# Fitting a nanobody to the MATH domain of BTB and MATH domain-containing protein 15

The MATH domain of *Caenorhabditis elegans* BTB and MATH domain-containing protein 15 poses a mixed chemical problem. Its strands and loops expose aromatic and aliphatic side chains among many acidic ones, so a binder must cover greasy surface without stranding charged groups away from water. Here the binder is a nanobody, edited in rounds, each starting from the best design so far, called the template. All structures and outcomes are computed predictions, and none has been tested by experiment.

Target sequence: EFVFHHTFKDVSQLEDGDFFKSPEEIHYNAEWFILVIRTKDQLEAYLHCDNEKDDNVAWTVDAEFSLKIASSSGSYAMKFQKGCFDGFGLGWNDFVSWDSLTEDFLYDNSFTIEACV

Starting nanobody: EVQLVESGGGLVQPGGSLRLSCAASGFRVRRFPMGWFRQAPGQEREFVALIGSSDGRTDYSDSARGRFTISRDNAKNTVYLQMNSLKPEDTGVYFCAAILGIYAGSGGLRLYWGQGTQVTVSS

Numbering runs sequentially along each chain and follows no antibody scheme. At the start, the binder's CDR1 arginines pair with target E24, E31 and D50. Its CDR3 covers target F19, L35, I37, F88 and L90 and forms backbone hydrogen bonds with target G89 and G91.

## Round 1: S54F and D55Y

The likely effect of S54F with D55Y is that binding gets neither stronger nor weaker. In CDR2, F54 trades serine's hydrogen bond to target D50 for packing against target N51, while Y55 rests on target D55, which the old aspartate only grazed. Binder R30 loses its salt bridge to target D50, and binder R57 leaves target A58. Gains and losses seem to cancel, and the template stays.

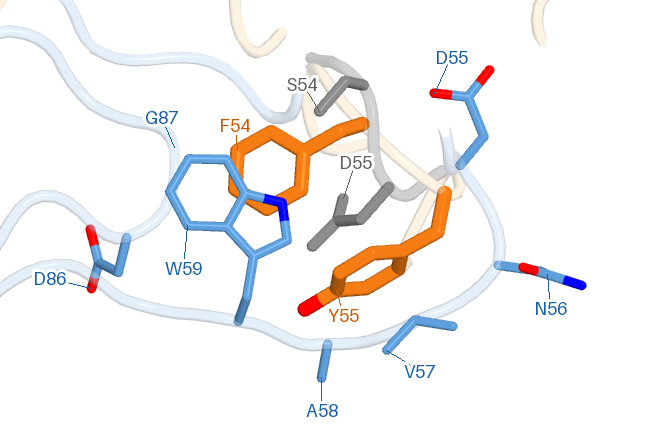
Binder edits D55Y and S54F near target D55, W59 and D86, with old side chains gray, new ones orange and target residues blue. These views use one predicted model apiece and draw its polar contacts as dashes; the text follows the consensus of the predictions, so the two can differ.

## Round 2: G56D and L109D

Predicted binding deteriorates after G56D and L109D. Binder D56 merely brushes target N56, where glycine made no lasting contact, and CDR3 position 109 loses leucine's packing on target F88. Either that loss or the added negative charge near an acidic surface could be responsible. Neither edit is kept.

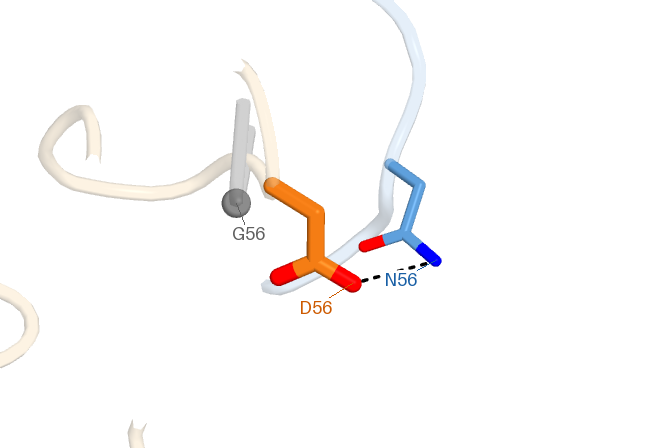
Binder edit G56D beside target N56.

## Round 3: D55G and L100I

Applied to the template, D55G with L100I is predicted to disfavor binding. In CDR3, I100 keeps leucine's packing on target F19, L35 and I37 and its backbone hydrogen bond to target H48. CDR2 rearranges: the G55 backbone bonds to target E52, S54 switches from target D50 to W59, and R57 leaves target A58. These contacts offer no clear cause, and the template stands.

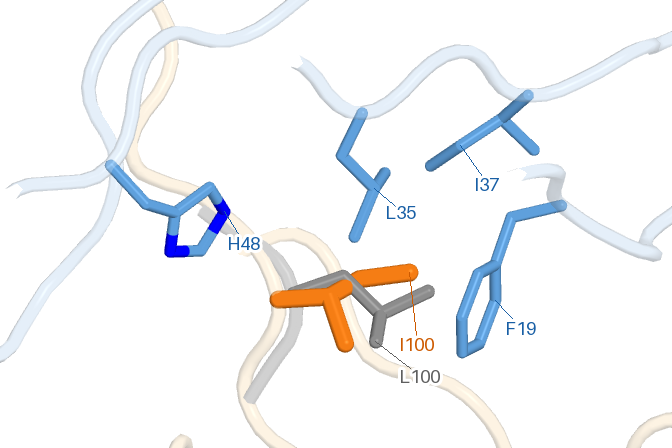
Binder edit L100I among target F19, L35, I37 and H48.

## Round 4: D55Q and G105D

With D55Q and G105D on the binder, computed affinity increases relative to the template. Binder Q55, like the aspartate before it, only skims the target loop from D55 to W59. CDR3 position 105 has no stable partner before or after, and binder R30 loses its salt bridge to target D50.

The contacts do not explain the gain, although removing a negative charge beside an acidic loop may help. Both edits enter the template.

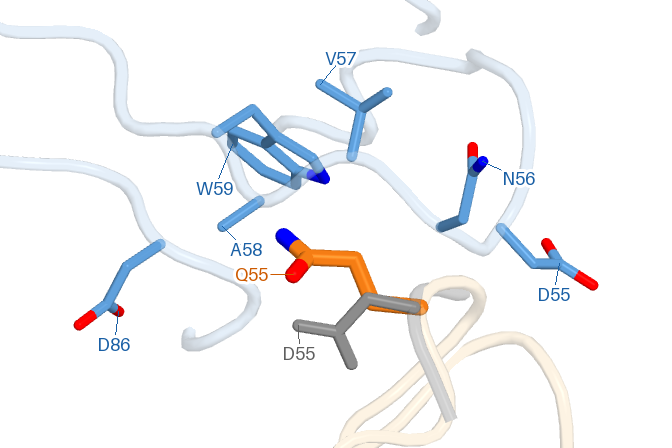
Binder edit D55Q near target D55, V57, W59 and D86.

## Round 5: I102T and L109I

For I102T with L109I, predicted binding to the target is lower. In CDR3, T102 keeps the backbone pairing with target G89 and G91 and adds a hydrogen bond to G89, but it covers only target F88, where isoleucine also reached L90. Binder I109 loses leucine's contact with target F88. The extra polar bond apparently fails to repay the lost nonpolar packing, and both edits are dropped.

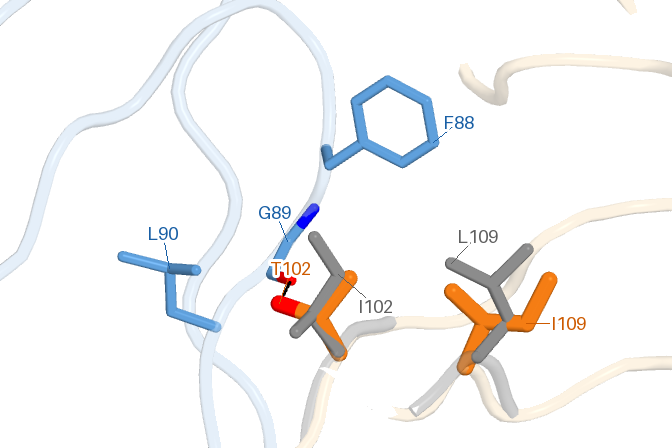
Binder edits I102T and L109I with target F88, G89 and L90.

## Round 6: S54G, Y103P and R110Y

The likely effect of S54G, Y103P and R110Y is that binding gets much weaker. Binder G54 gives up the hydrogen bond to target D50. In CDR3, P103 retains tyrosine's contacts with target Y46 and N93 and adds W92. Binder Y110 still lies against target I37 and E44, but lacks arginine's salt bridge to E44 and its contact with Y46. The lost charge pair and proline's backbone constraint are both plausible causes. The template is unchanged.

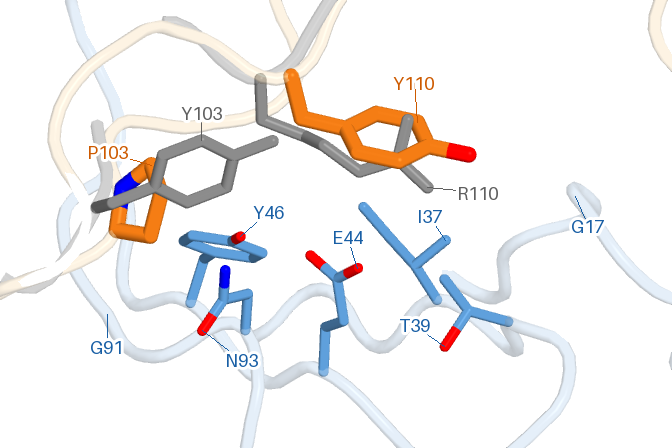
Binder edits R110Y and Y103P with target I37, E44, Y46 and N93.

## Round 7: P33T and I102Y

Modelled binding deteriorates sharply after P33T and I102Y. In CDR1, T33 keeps proline's contact with target F88 and adds a hydrogen bond to the target G87 backbone. Binder Y102 holds its backbone pairing and target L90 but loses F88, while binder R110 slips off target Y46. The ring may fit poorly at 102, or CDR1 may need proline's rigidity. Neither edit is kept.

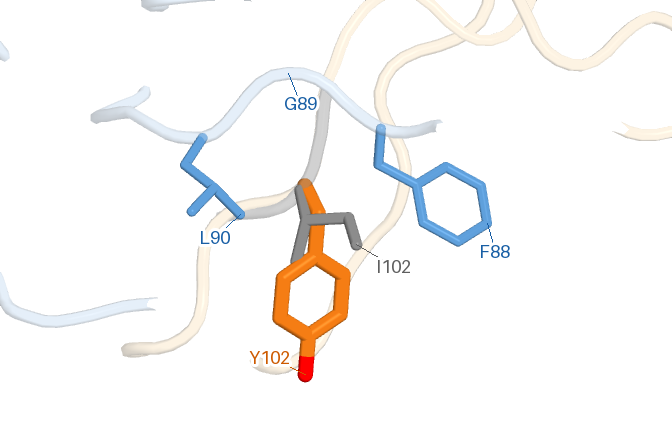
Binder edit I102Y beside target F88, G89 and L90.

## Round 8: R57Y and I102H

Applied to the template, R57Y with I102H is expected to disfavor binding strongly. In CDR2, Y57 gives up arginine's packing on target A58 and hardly reaches target F88. Binder H102 retains all of isoleucine's partners, but sets a polar ring against target F88 and L90. Together with rounds 5 and 7, this suggests a preference for aliphatic side chains at 102, though each test includes a second edit. The template stays.

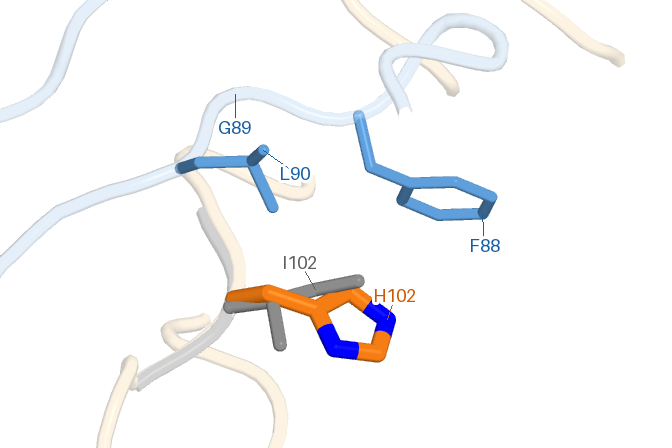
Binder edit I102H beside target F88, G89 and L90.

## Round 9: P33L and L109I

With P33L and L109I, computed affinity falls far below that of the template. Binder L33 touches target G87 as well as proline's partner F88, while binder I109 again loses F88. Elsewhere, binder S54 parts from target D50 and binder I102 from target L90, hinting that the larger side chain at 33 displaces neighboring loops. Both edits are discarded.

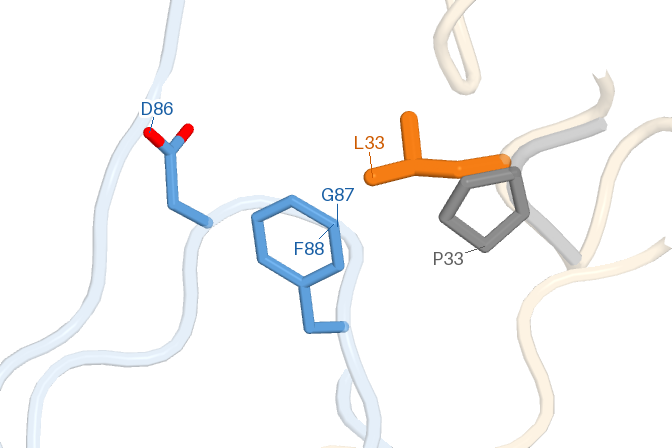
Binder edit P33L near target D86, G87 and F88.

## Round 10: G52R and G56N

For G52R with G56N, predicted binding is higher. Neither CDR2 glycine had a lasting target contact. Now R52 forms a salt bridge with target D86, hydrogen-bonds to its backbone and lies against target F88, using both its charged tip and its long stem. Binder N56 pairs backbone to backbone with target D55 and hydrogen-bonds to target N56.

Binder L50 replaces L109 on target F88, and binder R30 and S53 gain polar links to target E31 and D50, respectively. Engaging two acidic target loops probably accounts for the gain, and both edits join the template.

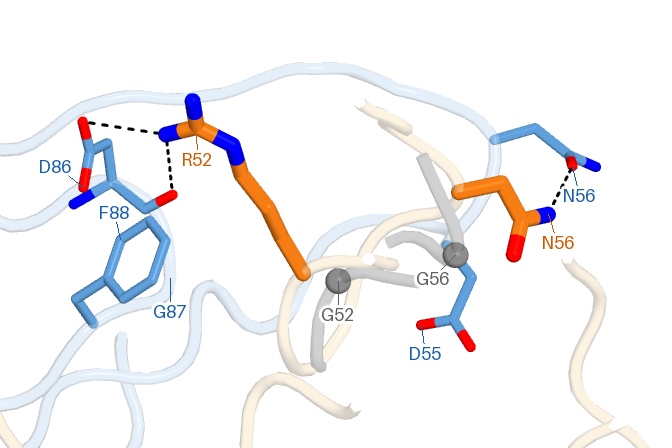
Binder edits G52R and G56N with target D55, N56, D86 and F88.

## Round 11: N56G and R110Y

The likely effect of N56G with R110Y is that binding gets weaker. Restoring glycine removes the bonds to target D55 and N56, and binder Q55 loses its packing on target W59. Binder Y110 again forfeits the salt bridge to target E44 and the contact with Y46. Either set of losses could matter, and the template keeps N56 and R110.

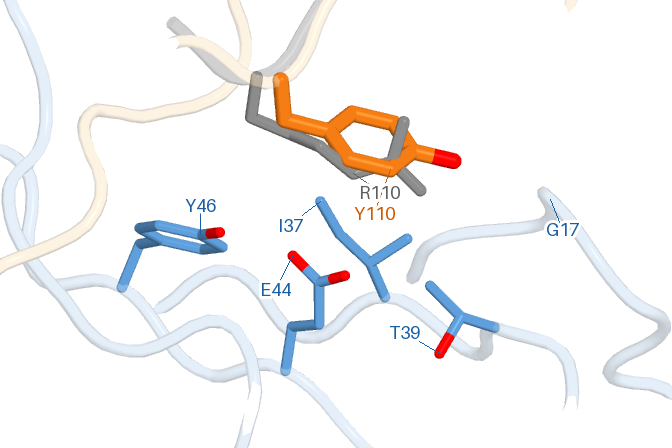
Binder edit R110Y near target I37, E44 and Y46.

## Round 12: R52L and R110K

Predicted binding deteriorates after R52L and R110K. Binder L52 still touches target F88 but loses every link to D86, and neighboring binder L50, S53 and N56 each shed a contact. Binder K110 preserves the salt bridge to target E44 but misses Y46. Since the charge pair at 110 survives, the loosened CDR2 is a reasonable suspect, though it is not tested alone. Both arginines stay.

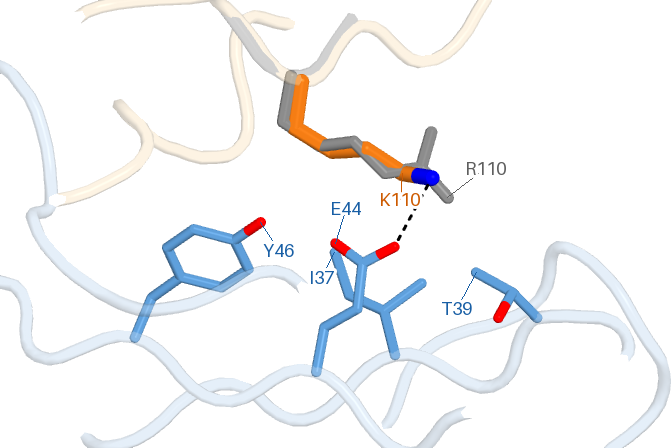
Binder edit R110K near target I37, E44 and Y46.

## Round 13: P33D and R110G

Applied to the template, P33D with R110G strongly disfavors modelled binding. The nanobody cannot be placed reliably on the target, so its new contacts are unknown. Plausibly, aspartate is ill suited to proline's place against target G87 and F88, while glycine has nothing to offer arginine's partners, target I37, E44 and Y46. The template is retained.

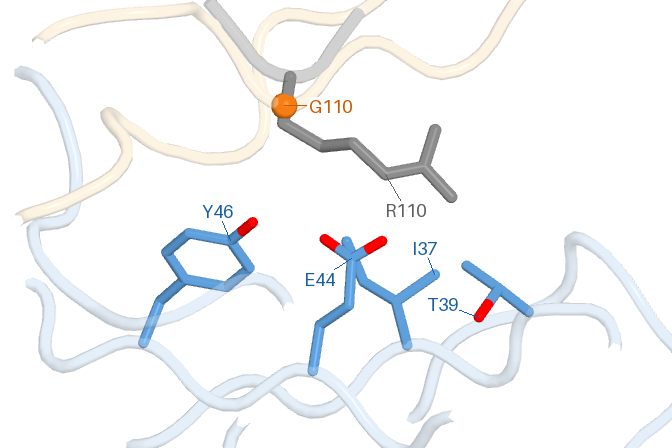
Binder edit R110G with target I37, T39, E44 and Y46.

## Round 14: S54G, I102V and Y103D

With S54G, I102V and Y103D, expected affinity increases relative to the template. Binder G54 keeps a backbone bond to target W59 but releases target D50, which now pairs with binder R30. The smaller V102 preserves isoleucine's packing and backbone bonds. Binder D103 loses target Y46 and gains a hydrogen bond to the target N93 backbone, despite nearing the like charge of target D94.

Nearby, binder A104 gains target Q81, while binder R110 leaves target Y46. No single edit can be credited for this redistribution, and all three enter the template.

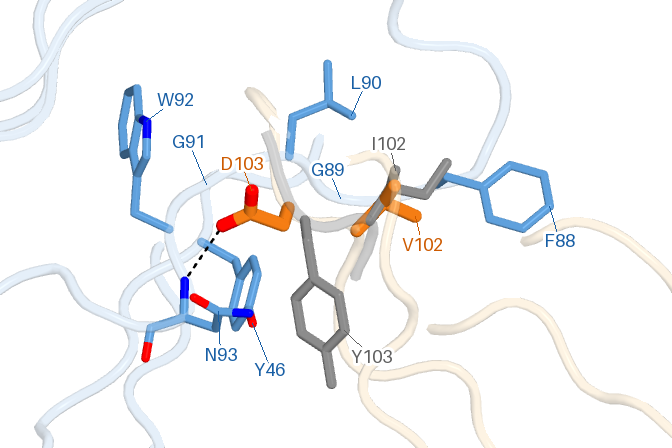
Binder edits I102V and Y103D with target Y46, F88, L90 and N93.

## Round 15: V102L and D105G

For V102L with D105G, predicted binding is about steady. Binder L102 keeps the backbone pairing and target L90 but leaves F88, which binder L109 touches again. G105 loses the hydrogen bonds that aspartate by now makes to target Q81 and W92. Those bonds seem dispensable here, unless the repacking offsets their loss. The template keeps V102 and D105.

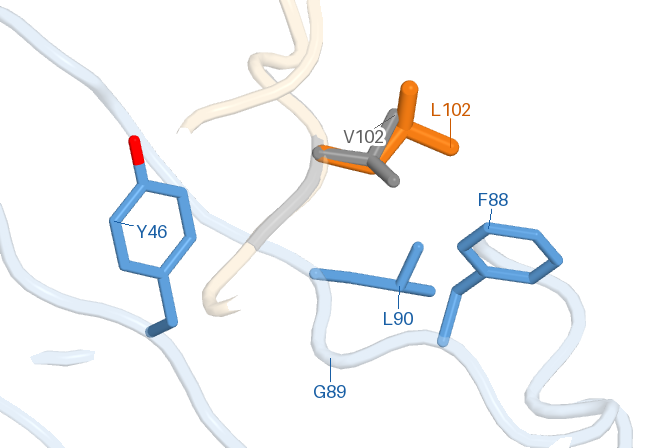
Binder edit V102L near target Y46, F88, G89 and L90.

## Round 16: G101D and D105G

The likely effect of G101D with D105G is that binding gets much weaker. In CDR3, G101 only grazes target Y46 and G89, whereas D101 presses against Y46. G105 again lacks its hydrogen bonds, and binder V102 and A104 lose target L90 and Q81, respectively. Because D105G is tolerated in round 15, suspicion falls on D101, which may force a charge into a tight space. Neither edit is kept.

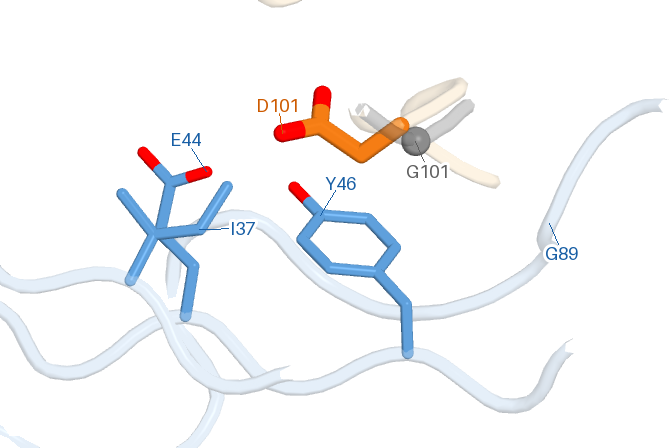
Binder edit G101D near target I37, E44, Y46 and G89.

## Round 17: R31K and A104V

Computed binding remains comparable after R31K and A104V. In CDR1, K31 retains arginine's salt bridges to target E24, E31 and D50 and its packing on F33, suggesting that either cation serves. In CDR3, V104 adds packing on target L90 and G91 to alanine's contacts with Q81 and W92. However, binder V102 loses target L90 and binder D105 loses its hydrogen bonds, which may cancel any benefit. The template stays.

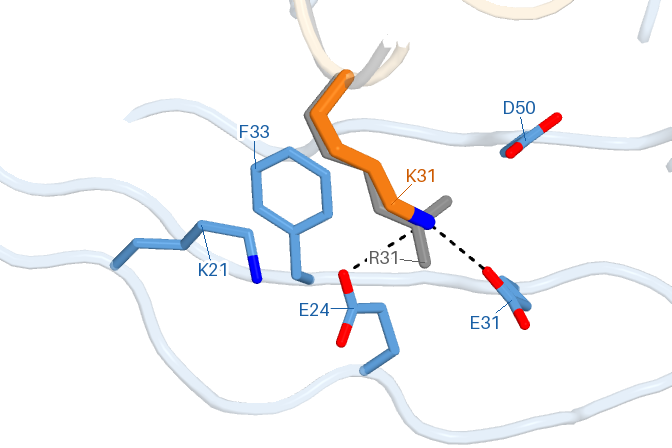
Binder edit R31K among target K21, E24, E31, F33 and D50.

## The resulting design and its lessons

The best design is the template from round 14, carrying G52R, S54G, D55Q, G56N, I102V, Y103D and G105D. Its predicted binding is far better than that of the starting nanobody, and its interface is modelled with confidence.

Final nanobody: EVQLVESGGGLVQPGGSLRLSCAASGFRVRRFPMGWFRQAPGQEREFVALIRSGQNRTDYSDSARGRFTISRDNAKNTVYLQMNSLKPEDTGVYFCAAILGVDADSGGLRLYWGQGTQVTVSS

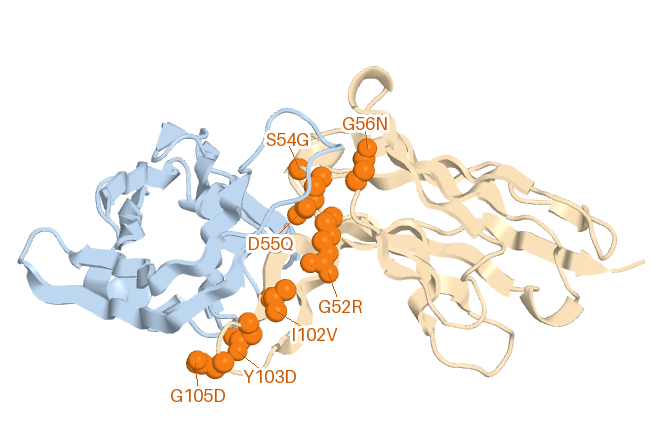
The whole final complex, with the target pale blue, the binder pale orange and the side chains that differ from the start as orange spheres.

Because edits always come in groups, preferences at single positions are inferences. The predictions favor a nonpolar center, with binder F32 and L100 on the target's strands, P33 against target F88, and an aliphatic residue at 102, whose backbone pairs with target G89 and G91. Around this center they favor polar partners for the target's acids: a cation at binder 31, arginine at 52 for target D86, and asparagine at 56 with neutral glutamine at 55 along the target loop from D55 to W59. Arginine remains the safest choice at binder 110, since every variant replacing it fares worse, although in the final model it only rests on target I37.

On the binder, the predictions argue against replacing P33, putting polar or aromatic side chains at 102, or introducing aspartate at 101 or 109. Aspartate is accommodated at 103 and 105, where it finds hydrogen-bond partners on the target.